# Mutating a minibinder against a nucleoside-diphosphate kinase regulator

The target was the nucleoside-diphosphate kinase regulator from Chitinophagaceae.

Target sequence: MKNKAKTPAAVKKHLLLTSDDHELLLFYLKGGTEVKSFDRSNIAALQEELKRAQLVDKADFPRDVVKINSRVKVKMEGKKEAMEFTVVTPDKADIRERKISVLAPVGTALLGFRKGQQVQWEVPAGKKTFTILEVKNE

Starting binder sequence: SSELEREYREKYREMMDAYDELEEERRRRKKLGGEDEEEIDEDFLLDLMEVENKYYLQLMAIRAMIEAEKQ

Modelled complex:
């Protein structure tokens, strides 16, 4: 088993996070947990995954698993062109710079998944499927 | 406070209205024809992300103020 390349990608049972990312996510989610009318399914699901997260030192974190600050190339199912984004904290989000918030539905959908996997982004009109083509971690 | 909670609900409604407007525009462009539908769908995806980005940050900020009042 190779530590980097053989780590099971984005199995929903165990979200892989660095300690820093885990603390950041808990901080942002603490502020939002009491609003029932705004409780979207992506946030509720993320909160449950954080309880079961597996913490990995940054030096050992898999290079093909999406985390905060990952640069991700994705392809929408049924489309020919890929799109590239960086997953960031909410305060750094800027679609003009292709930076998407990890707490927005599109960012939450990508977190913890790995190159080659399909993820679903839930929008009001239904679900959209991306295939992750590349992940770059610093 | 009830005022911050009202502000939160109003901002959430604005976000949902923005989503509805994007879907209506997408449908209108496709119904008219003459445009590349893949380009229409790509514009729509980026606009969805922009709405998410704009409103999610604002909603979280209001939520943080509500939580601060509880202390």
């Amino acid at each position: 088993m190779k530590n980097k390349a053989k780590t099971p990608a984005a199995v929903k049972k165990h979200l892989l996070l660095t300690s820093d990312d885990h603390e950041l996510l808990l901080f942002y989610l603490k502020g939002g947990t009491e609003v029932k009318s705004f409780d979207r399914s992506n946030i509720a699901a993320l909160q449950e995954e954080l309880k079961r997260a597996q913490l990995v030192d940054k030096a050992d974190f898999p290079r093909d698993v999406v985390k905060i600050n990952s640069r991700v190339k994705v392809k929408m199912e049924g489309k020919k062109e890929a799109m590239e984004f960086t997953v960031v904290t909410p305060d750094k989000a800027d679609i003009r710079e292709r930076k998407i918030s990890v707490l927005a539905p599109v960012g939450t959908a990508l977190l913890g998944f790995r190159k080659g996997q399909q993820v679903q982004w839930e929008v009001p009109a239904g679900k959209k499927t991306f295939t992750i083509l590349e992940v770059k971690n610093e | 406070s009830s005022e911050l909670e009202r502000e939160y609900r109003e901002k959430y409604r604005e976000m949902m209205d923005a989503y509805d407007e994007l879907e209506e525009e997408r449908r209108r462009r496709k119904k008219l024809g003459g445009e590349d539908e893949e380009e229409i769908d790509e514009d729509f995806l980026l606009d969805l992300m922009e709405v998410e980005n704009k409103y999610y940050l604002q909603l979280m900020a209001i939520r943080a103020m509500i939580e601060a009042e509880k202390q």

Every structure and effect on binding described here was predicted by computation, not measured.

## Design 1: p.Leu48Glu + p.Lys70Arg

In the binder's second helix, Leu48 lay against target Trp121 and Val123, while Lys70 grazed target Glu34. Relative to the running best, then the starting binder, p.Leu48Glu + p.Lys70Arg was predicted to bind worse. No reliable complex emerged. A carboxylate beside two hydrophobic side chains was the likelier problem, although neither mutation was tested alone.

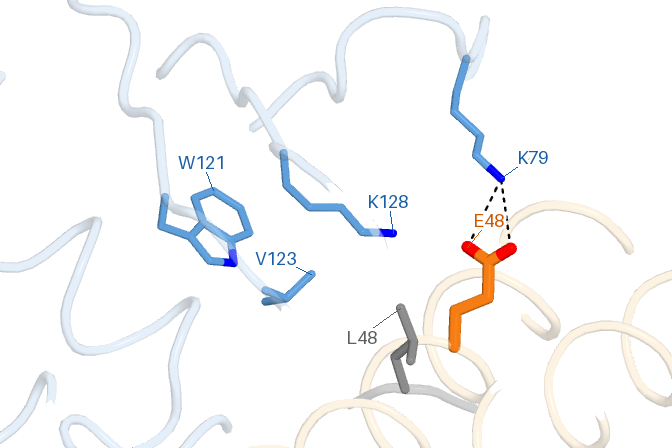
Binder p.Leu48Glu near target Trp121 and Val123, with the old side chain gray, the new one orange and target residues blue. Dashes in these pictures mark polar contacts in a single prediction; the text counts only contacts that most of the models share.

## Design 2: p.Tyr12Met

Tyr12, in the binder's first helix, rested on target Phe38. Predicted binding by the p.Tyr12Met variant resembled that of the running best, which stayed in place. Methionine made no consistent contact with the target, suggesting that the aromatic pairing had contributed little.

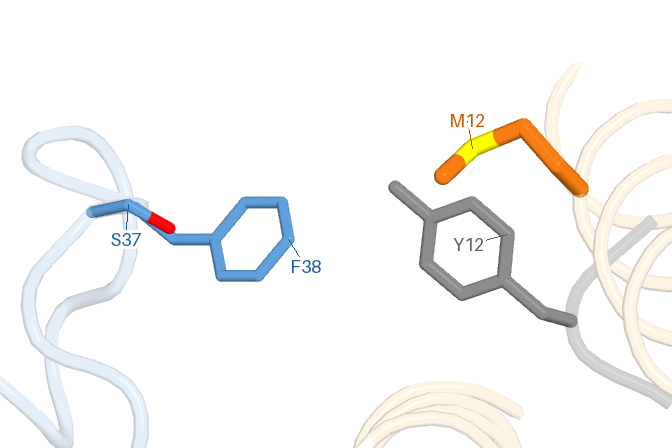
Binder p.Tyr12Met with target Ser37 and Phe38.

## Design 3: p.Leu46Ser

Leu46, in the binder's second helix, met target Met83, Phe85 and Arg98. When evaluated, p.Leu46Ser was predicted to bind more weakly than the running best. The binder could not be placed with confidence. Small, polar serine probably failed to cover this largely hydrophobic patch.

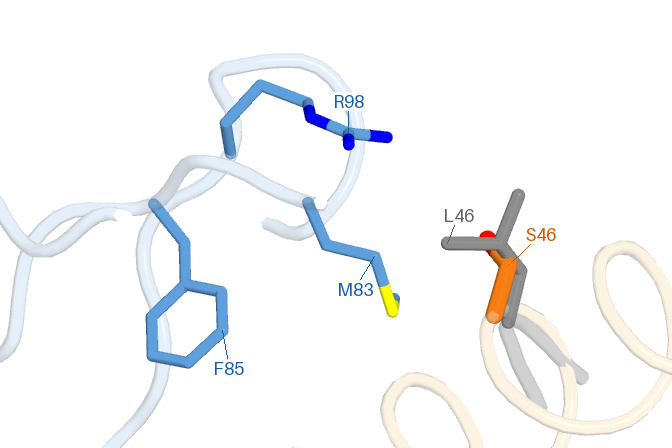
Binder p.Leu46Ser with target Met83, Phe85 and Arg98.

## Design 4: p.Met49Ile

One turn along, binder Met49 sat among target Phe85, Ile95, Val106 and Trp121. The model estimated that p.Met49Ile boosted binding, and it became the running best. Isoleucine kept those partners and added target Ile100, while binder Asn53 gained hydrogen bonds to the target backbone at Lys99 and Ser101. The compact, branched side chain may have seated the helix more snugly than flexible methionine.

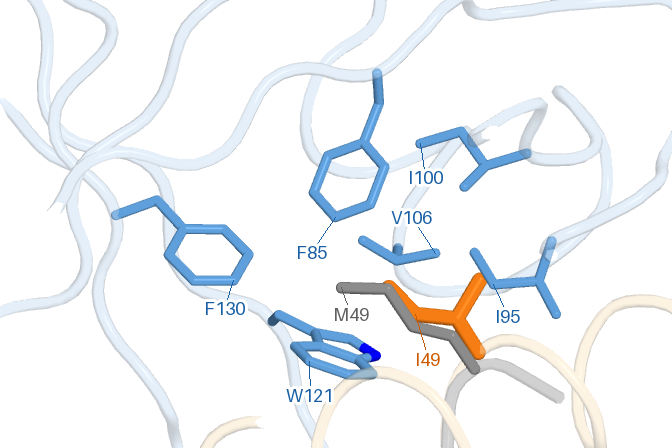
Binder p.Met49Ile among target Phe85, Ile95, Ile100, Val106 and Trp121.

## Design 5: p.Glu23Gln

Glu23, in the binder's first helix, only brushed target Ala125. As for affinity, p.Glu23Gln was predicted to weaken it greatly. Glutamine brushed the same residue. Elsewhere, binder Glu42 gained a salt bridge to target Arg98, and binder Tyr12 left target Phe38. These shifts did not explain so large a loss.

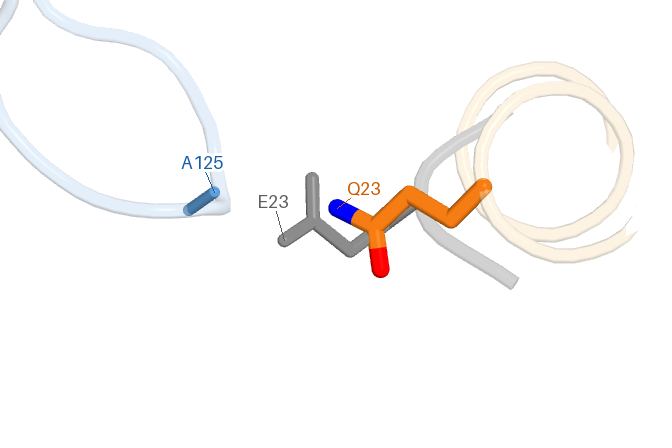
Binder p.Glu23Gln beside target Ala125.

## Design 6: p.Glu42Gln + p.Leu57Lys

In the binder's second helix, Glu42 touched target Met83 and lay near the similarly charged target Glu81, while Leu57 skimmed target Pro90. Relative to the running best, p.Glu42Gln + p.Leu57Lys was predicted to bind far better, and both mutations were carried forward.

Gln42 kept the Met83 contact, and Lys57 lightly touched target Pro90 and Asp91. Binder Glu5, Tyr8 and Tyr19 gained contacts with target Glu34, Val35 and Val123, respectively. Relieving repulsion and placing a positive charge near an aspartate could both have helped, but their effects were not separated.

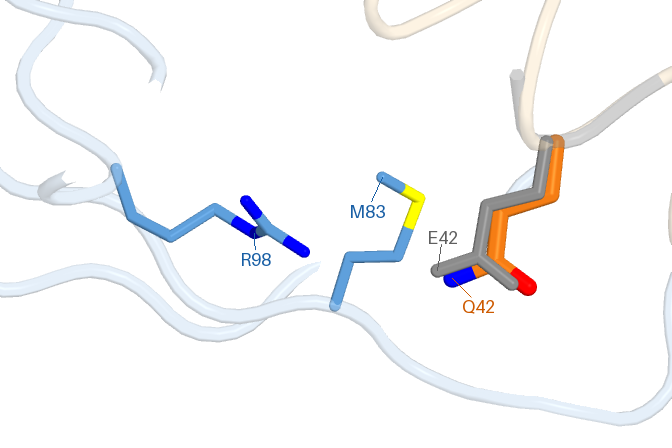
Binder p.Glu42Gln with target Met83 and Arg98.

## Design 7: p.Glu5Asp + p.Tyr56Arg

Binder Glu5, in the first helix, touched target Glu34. Tyr56, in the second, nestled among target Ser41, Ile43, Leu103, Ala104 and Pro105 and hydrogen-bonded to target Asn42. Predicted binding by the p.Glu5Asp + p.Tyr56Arg variant trailed far behind that of the running best. No dependable arrangement was found. Charged, flexible arginine plausibly replaced the well-packed ring poorly, though shortening Glu5 may also have mattered.

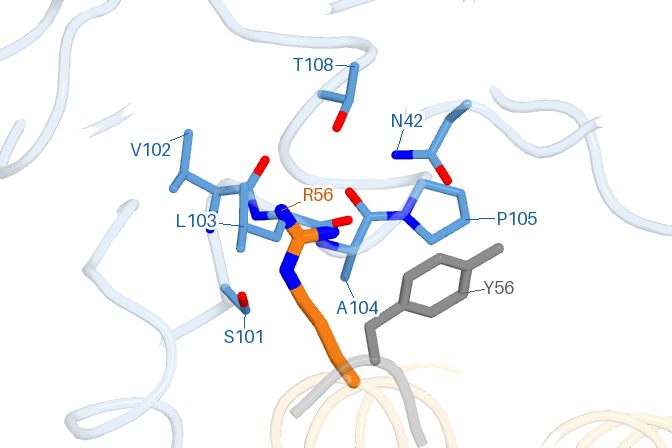
Binder p.Tyr56Arg, laid onto the earlier design's pose, near target Asn42, Leu103, Ala104 and Pro105.

## Design 8: p.Leu32Ala

Leu32, in the binder's first helix, had no persistent target partner. On evaluation, p.Leu32Ala was expected to bind about as strongly as the running best, and it was not adopted. Alanine also lacked a partner, consistent with a position outside the interface.

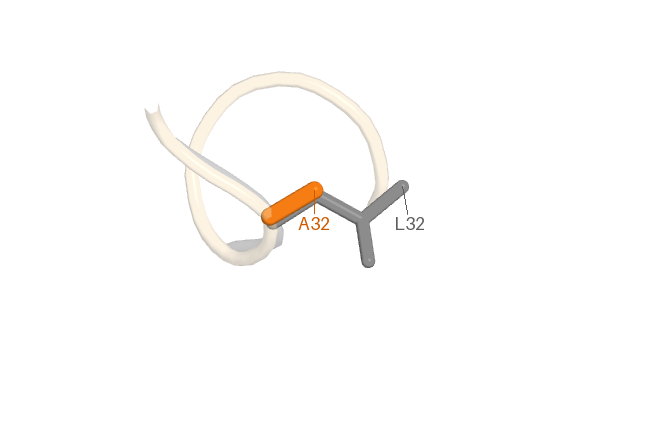
Binder p.Leu32Ala, with no target residue near enough to draw.

## Design 9: p.Ile49Trp

Binder Ile49 occupied the pocket formed by target Phe85, Ile95, Ile100, Val106 and Trp121. The model estimated that p.Ile49Trp sharply diminished binding. Tryptophan kept these contacts and reached target Met83, and binder Leu48 gained target Val123. However, binder Leu46 lost target Phe85 and Ile95, and binder Tyr19 lost Val123. The bulky ring apparently made room at its neighbors' expense.

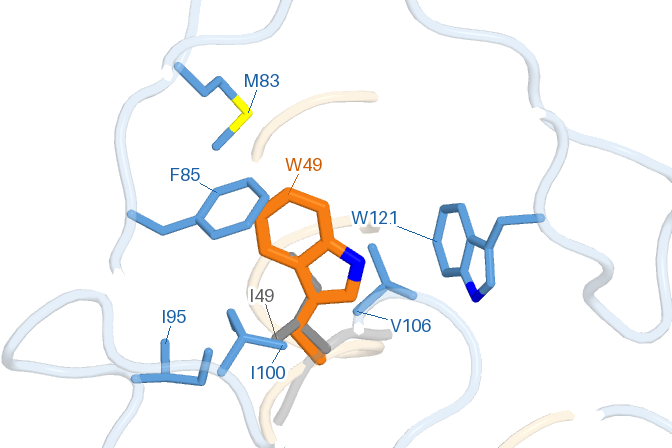
Binder p.Ile49Trp among target Met83, Phe85, Ile95, Ile100, Val106 and Trp121.

## Design 10: p.Leu45Asn + p.Glu52Arg

In the binder's second helix, Leu45 covered target Met76, Met83 and Trp121. Binder Glu52 lay against target Pro105 and Trp121, hydrogen-bonding to that tryptophan and the target's Val106 backbone. For p.Leu45Asn + p.Glu52Arg, the prediction was much weaker affinity. The complex was too uncertain to interpret. Asparagine probably sacrificed hydrophobic packing, and arginine's side chain could not accept glutamate's hydrogen bonds; either might have been responsible.

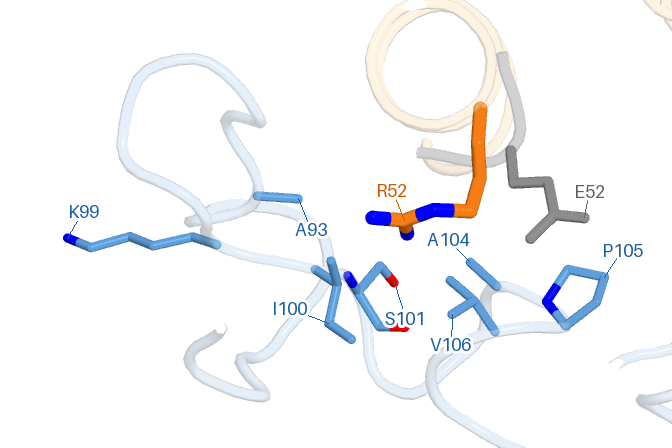
Binder p.Glu52Arg, laid onto the earlier design's pose, near target Ala104, Pro105 and Val106.

## Design 11: p.Glu50Asp

Glu50, in the binder's second helix, leaned on target Ile95. Relative to the running best, p.Glu50Asp was predicted to bind about the same, and it was set aside. Aspartate preserved both charge and contact, so the extra methylene seemed unnecessary.

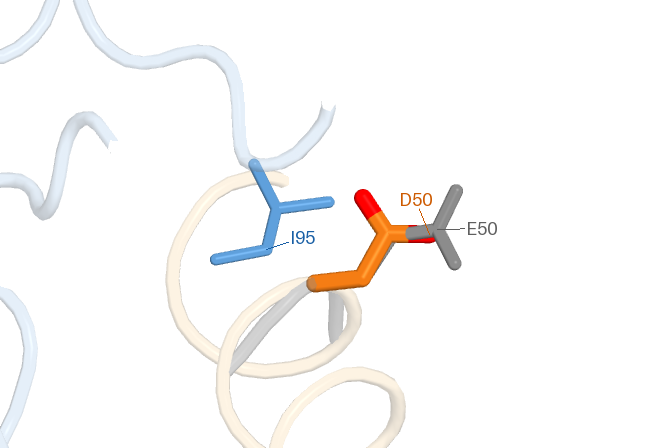
Binder p.Glu50Asp beside target Ile95.

## Design 12: p.Tyr19Phe + p.Glu52Thr + p.Asn53Leu + p.Lys57Gln

Binder Tyr19 rested on target Val123 and Pro124, and binder Lys57 grazed target Pro90 and Asp91. Binder Glu52 hydrogen-bonded to target Val106 and Trp121, and binder Asn53 to target Lys99 and Ser101. Computed binding by the p.Tyr19Phe + p.Glu52Thr + p.Asn53Leu + p.Lys57Gln variant fell far short of the running best's.

No trustworthy complex resulted. Threonine was probably too short to replace glutamate, and leucine's side chain could not hydrogen-bond, but no single mutation could be blamed.

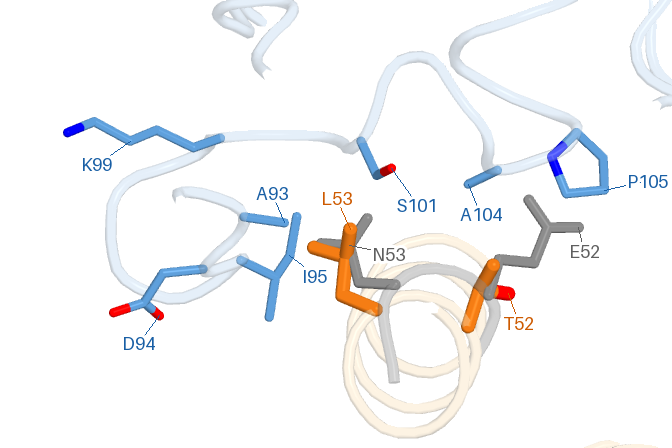
Binder p.Glu52Thr + p.Asn53Leu, laid onto the earlier design's pose, near target Ala93, Lys99, Ser101 and Pro105.

## Design 13: p.Tyr19Ala

From the first helix, binder Tyr19 spanned target Val123 and Pro124. Evaluated alone, p.Tyr19Ala was expected to bind more weakly than the running best. Alanine reached only Pro124, and binder Leu48 exchanged target Lys128 for Val123. Binder Arg26 and Lys30 also approached target Lys128 and Lys79, respectively. Lost ring packing and repulsion between positive charges were both plausible costs.

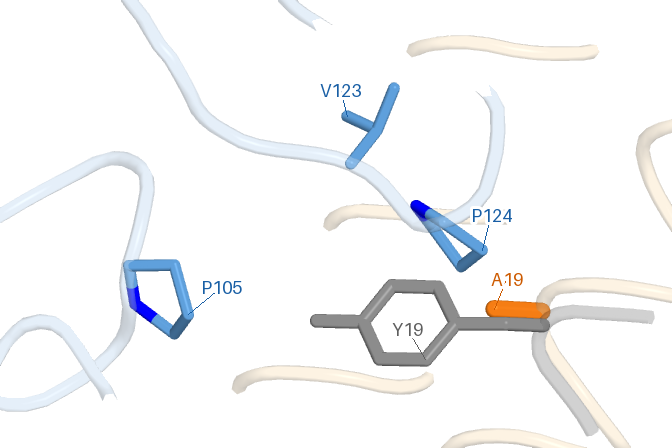
Binder p.Tyr19Ala with target Pro105, Val123 and Pro124.

## Design 14: p.Asp41Glu + p.Leu45Val + p.Glu50Asp + p.Met60Thr

Along the binder's second helix, Asp41 formed a salt bridge with target Lys79, and Leu45 covered target Met76, Met83 and Trp121. Binder Glu50 touched target Ile95, and binder Met60 met target Leu29, Ile43 and Leu103. The model estimated that p.Asp41Glu + p.Leu45Val + p.Glu50Asp + p.Met60Thr strengthened binding, making this the running best.

Glu41 touched Lys79 without the salt bridge, Val45 and Asp50 kept their predecessors' partners, and Thr60 retained only Leu103. Binder Tyr56 gained a hydrogen bond to target Asp39, while binder Arg63 moved its hydrogen bonding from the backbone of target Leu29 and Gly31 to that of Tyr28. Smaller side chains may have let the helix settle differently. Only p.Glu50Asp had been tested alone, with little effect.

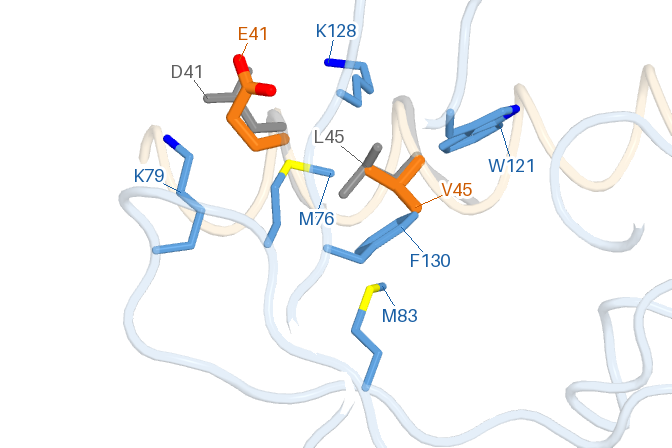
Binder p.Asp41Glu + p.Leu45Val with target Met76, Lys79, Met83 and Trp121.

## Design 15: p.Glu41Asp + p.Val45Phe + p.Asp50Glu + p.Thr60Ala

Binder Glu41, Asp50 and Thr60 touched target Lys79, Ile95 and Leu103, respectively, and binder Val45 met target Met76, Met83 and Trp121. In the case of p.Glu41Asp + p.Val45Phe + p.Asp50Glu + p.Thr60Ala, predicted affinity weakened.

The Lys79 salt bridge returned and Phe45 kept valine's partners, but Ala60 made only glancing contacts. Binder Phe44 and Leu48 lost target Lys128, and binder Tyr56 lost its hydrogen bond to target Asp39. Phenylalanine may have been too bulky, or alanine too small.

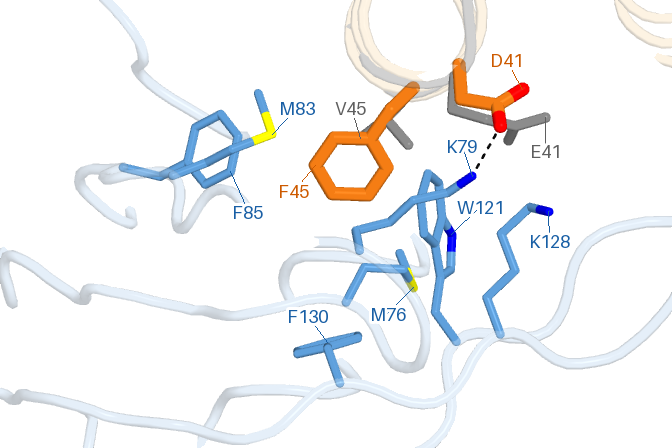
Binder p.Glu41Asp + p.Val45Phe with target Met76, Lys79, Met83, Trp121 and Lys128.

## Design 16: p.Arg9Gln + p.Glu23Asp + p.Glu38Gln + p.Glu67Pro

In the binder's first helix, Arg9 touched target Phe38 and Glu23 touched target Ala125. In the second, Glu38 hydrogen-bonded to the target backbone at Lys80 and Glu81, as did Glu67 at Gly31. Relative to the running best, p.Arg9Gln + p.Glu23Asp + p.Glu38Gln + p.Glu67Pro was predicted to bind worse.

Gln9 and Asp23 kept their partners, with Gln9 adding a backbone hydrogen bond. Gln38 and Pro67 merely skimmed the target, and binder Tyr12 and Tyr56 lost target Asp39. Lost hydrogen bonds or helix distortion by proline could have contributed.

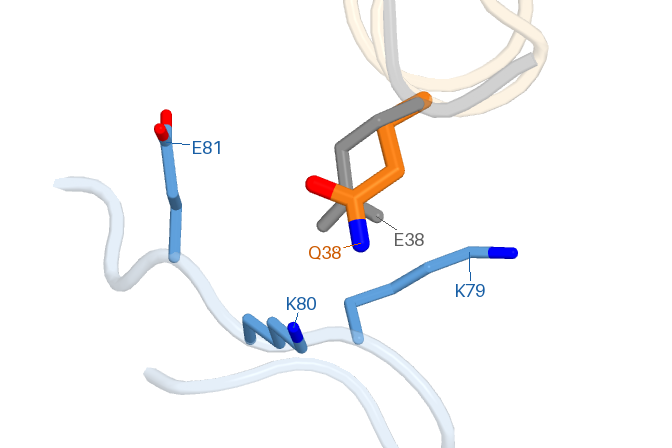
Binder p.Glu38Gln with target Lys79, Lys80 and Glu81.

## Design 17: p.Tyr19Phe + p.Arg63His + p.Ala64Glu + p.Glu67Ala

Binder Tyr19 lay on target Val123 and Pro124. Late in the binder's second helix, Arg63 and Glu67 hydrogen-bonded to the target backbone at Tyr28 and Gly31, respectively, and Ala64 brushed target Lys30. Modelled binding by the p.Tyr19Phe + p.Arg63His + p.Ala64Glu + p.Glu67Ala variant trailed that of the running best.

Phe19 lost Val123, Glu64 and Ala67 made only faint contacts, and His63 bonded to target Gln47 instead. Binder Tyr8 and Tyr56 lost their hydrogen bonds to target Asp39. The thinner polar network was a likely cause, though no mutation was isolated.

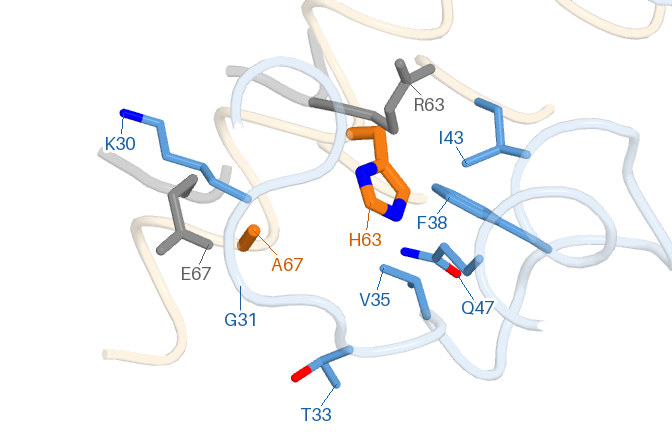
Binder p.Arg63His + p.Glu67Ala with target Lys30, Gly31, Val35, Ile43 and Gln47.

## Design 18: p.Tyr12Trp + p.Ile49Tyr + p.Arg63Phe + p.Lys70Asn

On the binder, Tyr12 touched target Asp39, Ile49 filled the hydrophobic pocket, Arg63 bonded to the target's Tyr28 backbone, and Lys70 formed a salt bridge with target Glu34. Once evaluated, p.Tyr12Trp + p.Ile49Tyr + p.Arg63Phe + p.Lys70Asn was predicted to bind far more weakly than the running best. Its placement remained uncertain. Tyrosine may have crowded the pocket, and removing two polar anchors could have added to the cost.

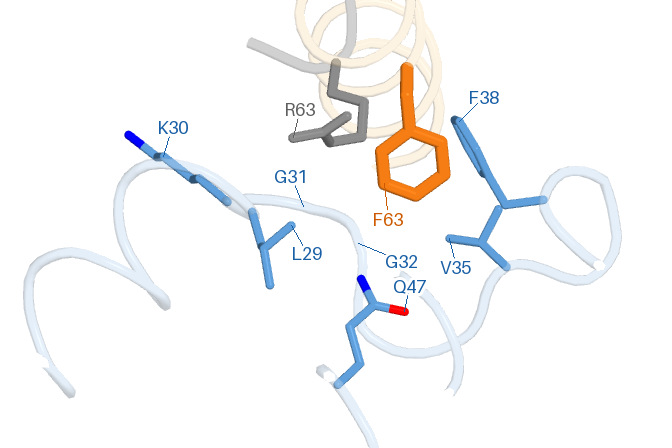
Binder p.Arg63Phe with target Gly31, Val35, Phe38 and Gln47.

## Design 19: p.Ile49Trp

Binder Ile49 still contacted target Phe85, Ile95, Ile100, Val106 and Trp121, now with the smaller binder Val45 one turn away. The model estimated that p.Ile49Trp greatly diminished binding in this setting too. This time no convincing complex appeared, suggesting that the smaller neighbor had not made room for tryptophan.

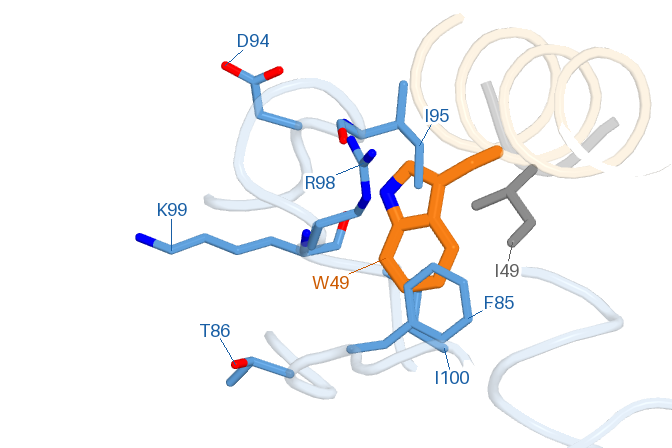
Binder p.Ile49Trp, laid onto the earlier design's pose, near target Phe85, Ile95 and Ile100.

## The resulting binder

Design 14 was best overall, carrying p.Asp41Glu + p.Glu42Gln + p.Leu45Val + p.Met49Ile + p.Glu50Asp + p.Leu57Lys + p.Met60Thr. It was predicted to bind far better than the starting binder, with a confidently modelled interface.

Final binder sequence: SSELEREYREKYREMMDAYDELEEERRRRKKLGGEDEEEIEQDFVLDLIDVENKYYKQLTAIRAMIEAEKQ

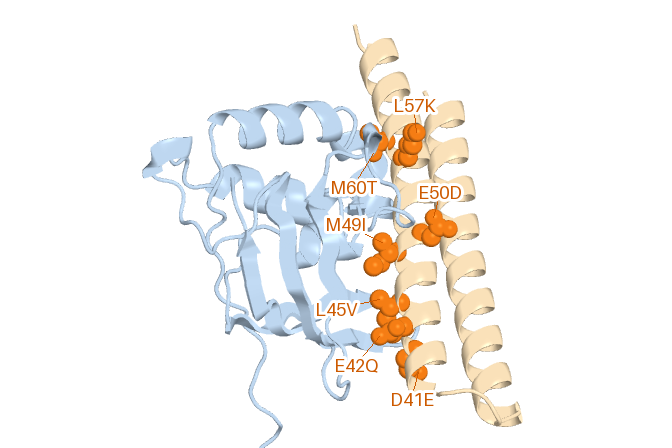
The final complex, with the target pale blue, the binder pale orange and side chains that differ from the start as orange spheres.

## What the predictions favored

The predictions favored aliphatic side chains at binder positions 45, 46, 48 and 49, facing the target's hydrophobic surface around Met83, Phe85 and Trp121. Single mutations supported isoleucine at 49, leucine over serine at 46, and tyrosine over alanine at 19 in the first helix.

Evidence for the surrounding polar network came from combined mutations and was less certain. It favored keeping binder Glu38, Glu52, Asn53, Arg63 and Glu67 for their hydrogen bonds to the target backbone, and Tyr56 for both packing and hydrogen bonding. Neutral Gln42 and positive Lys57 were favored as a pair, and Val45 and Thr60 within a larger set. Binder positions 12, 32 and 50 tolerated the single mutations tried.

The predictions argued against large aromatic residues at binder position 49, polar replacements along the hydrophobic face, and disruption of the backbone hydrogen bonds. They also favored keeping binder Glu23 over glutamine, even though it made little contact with the target.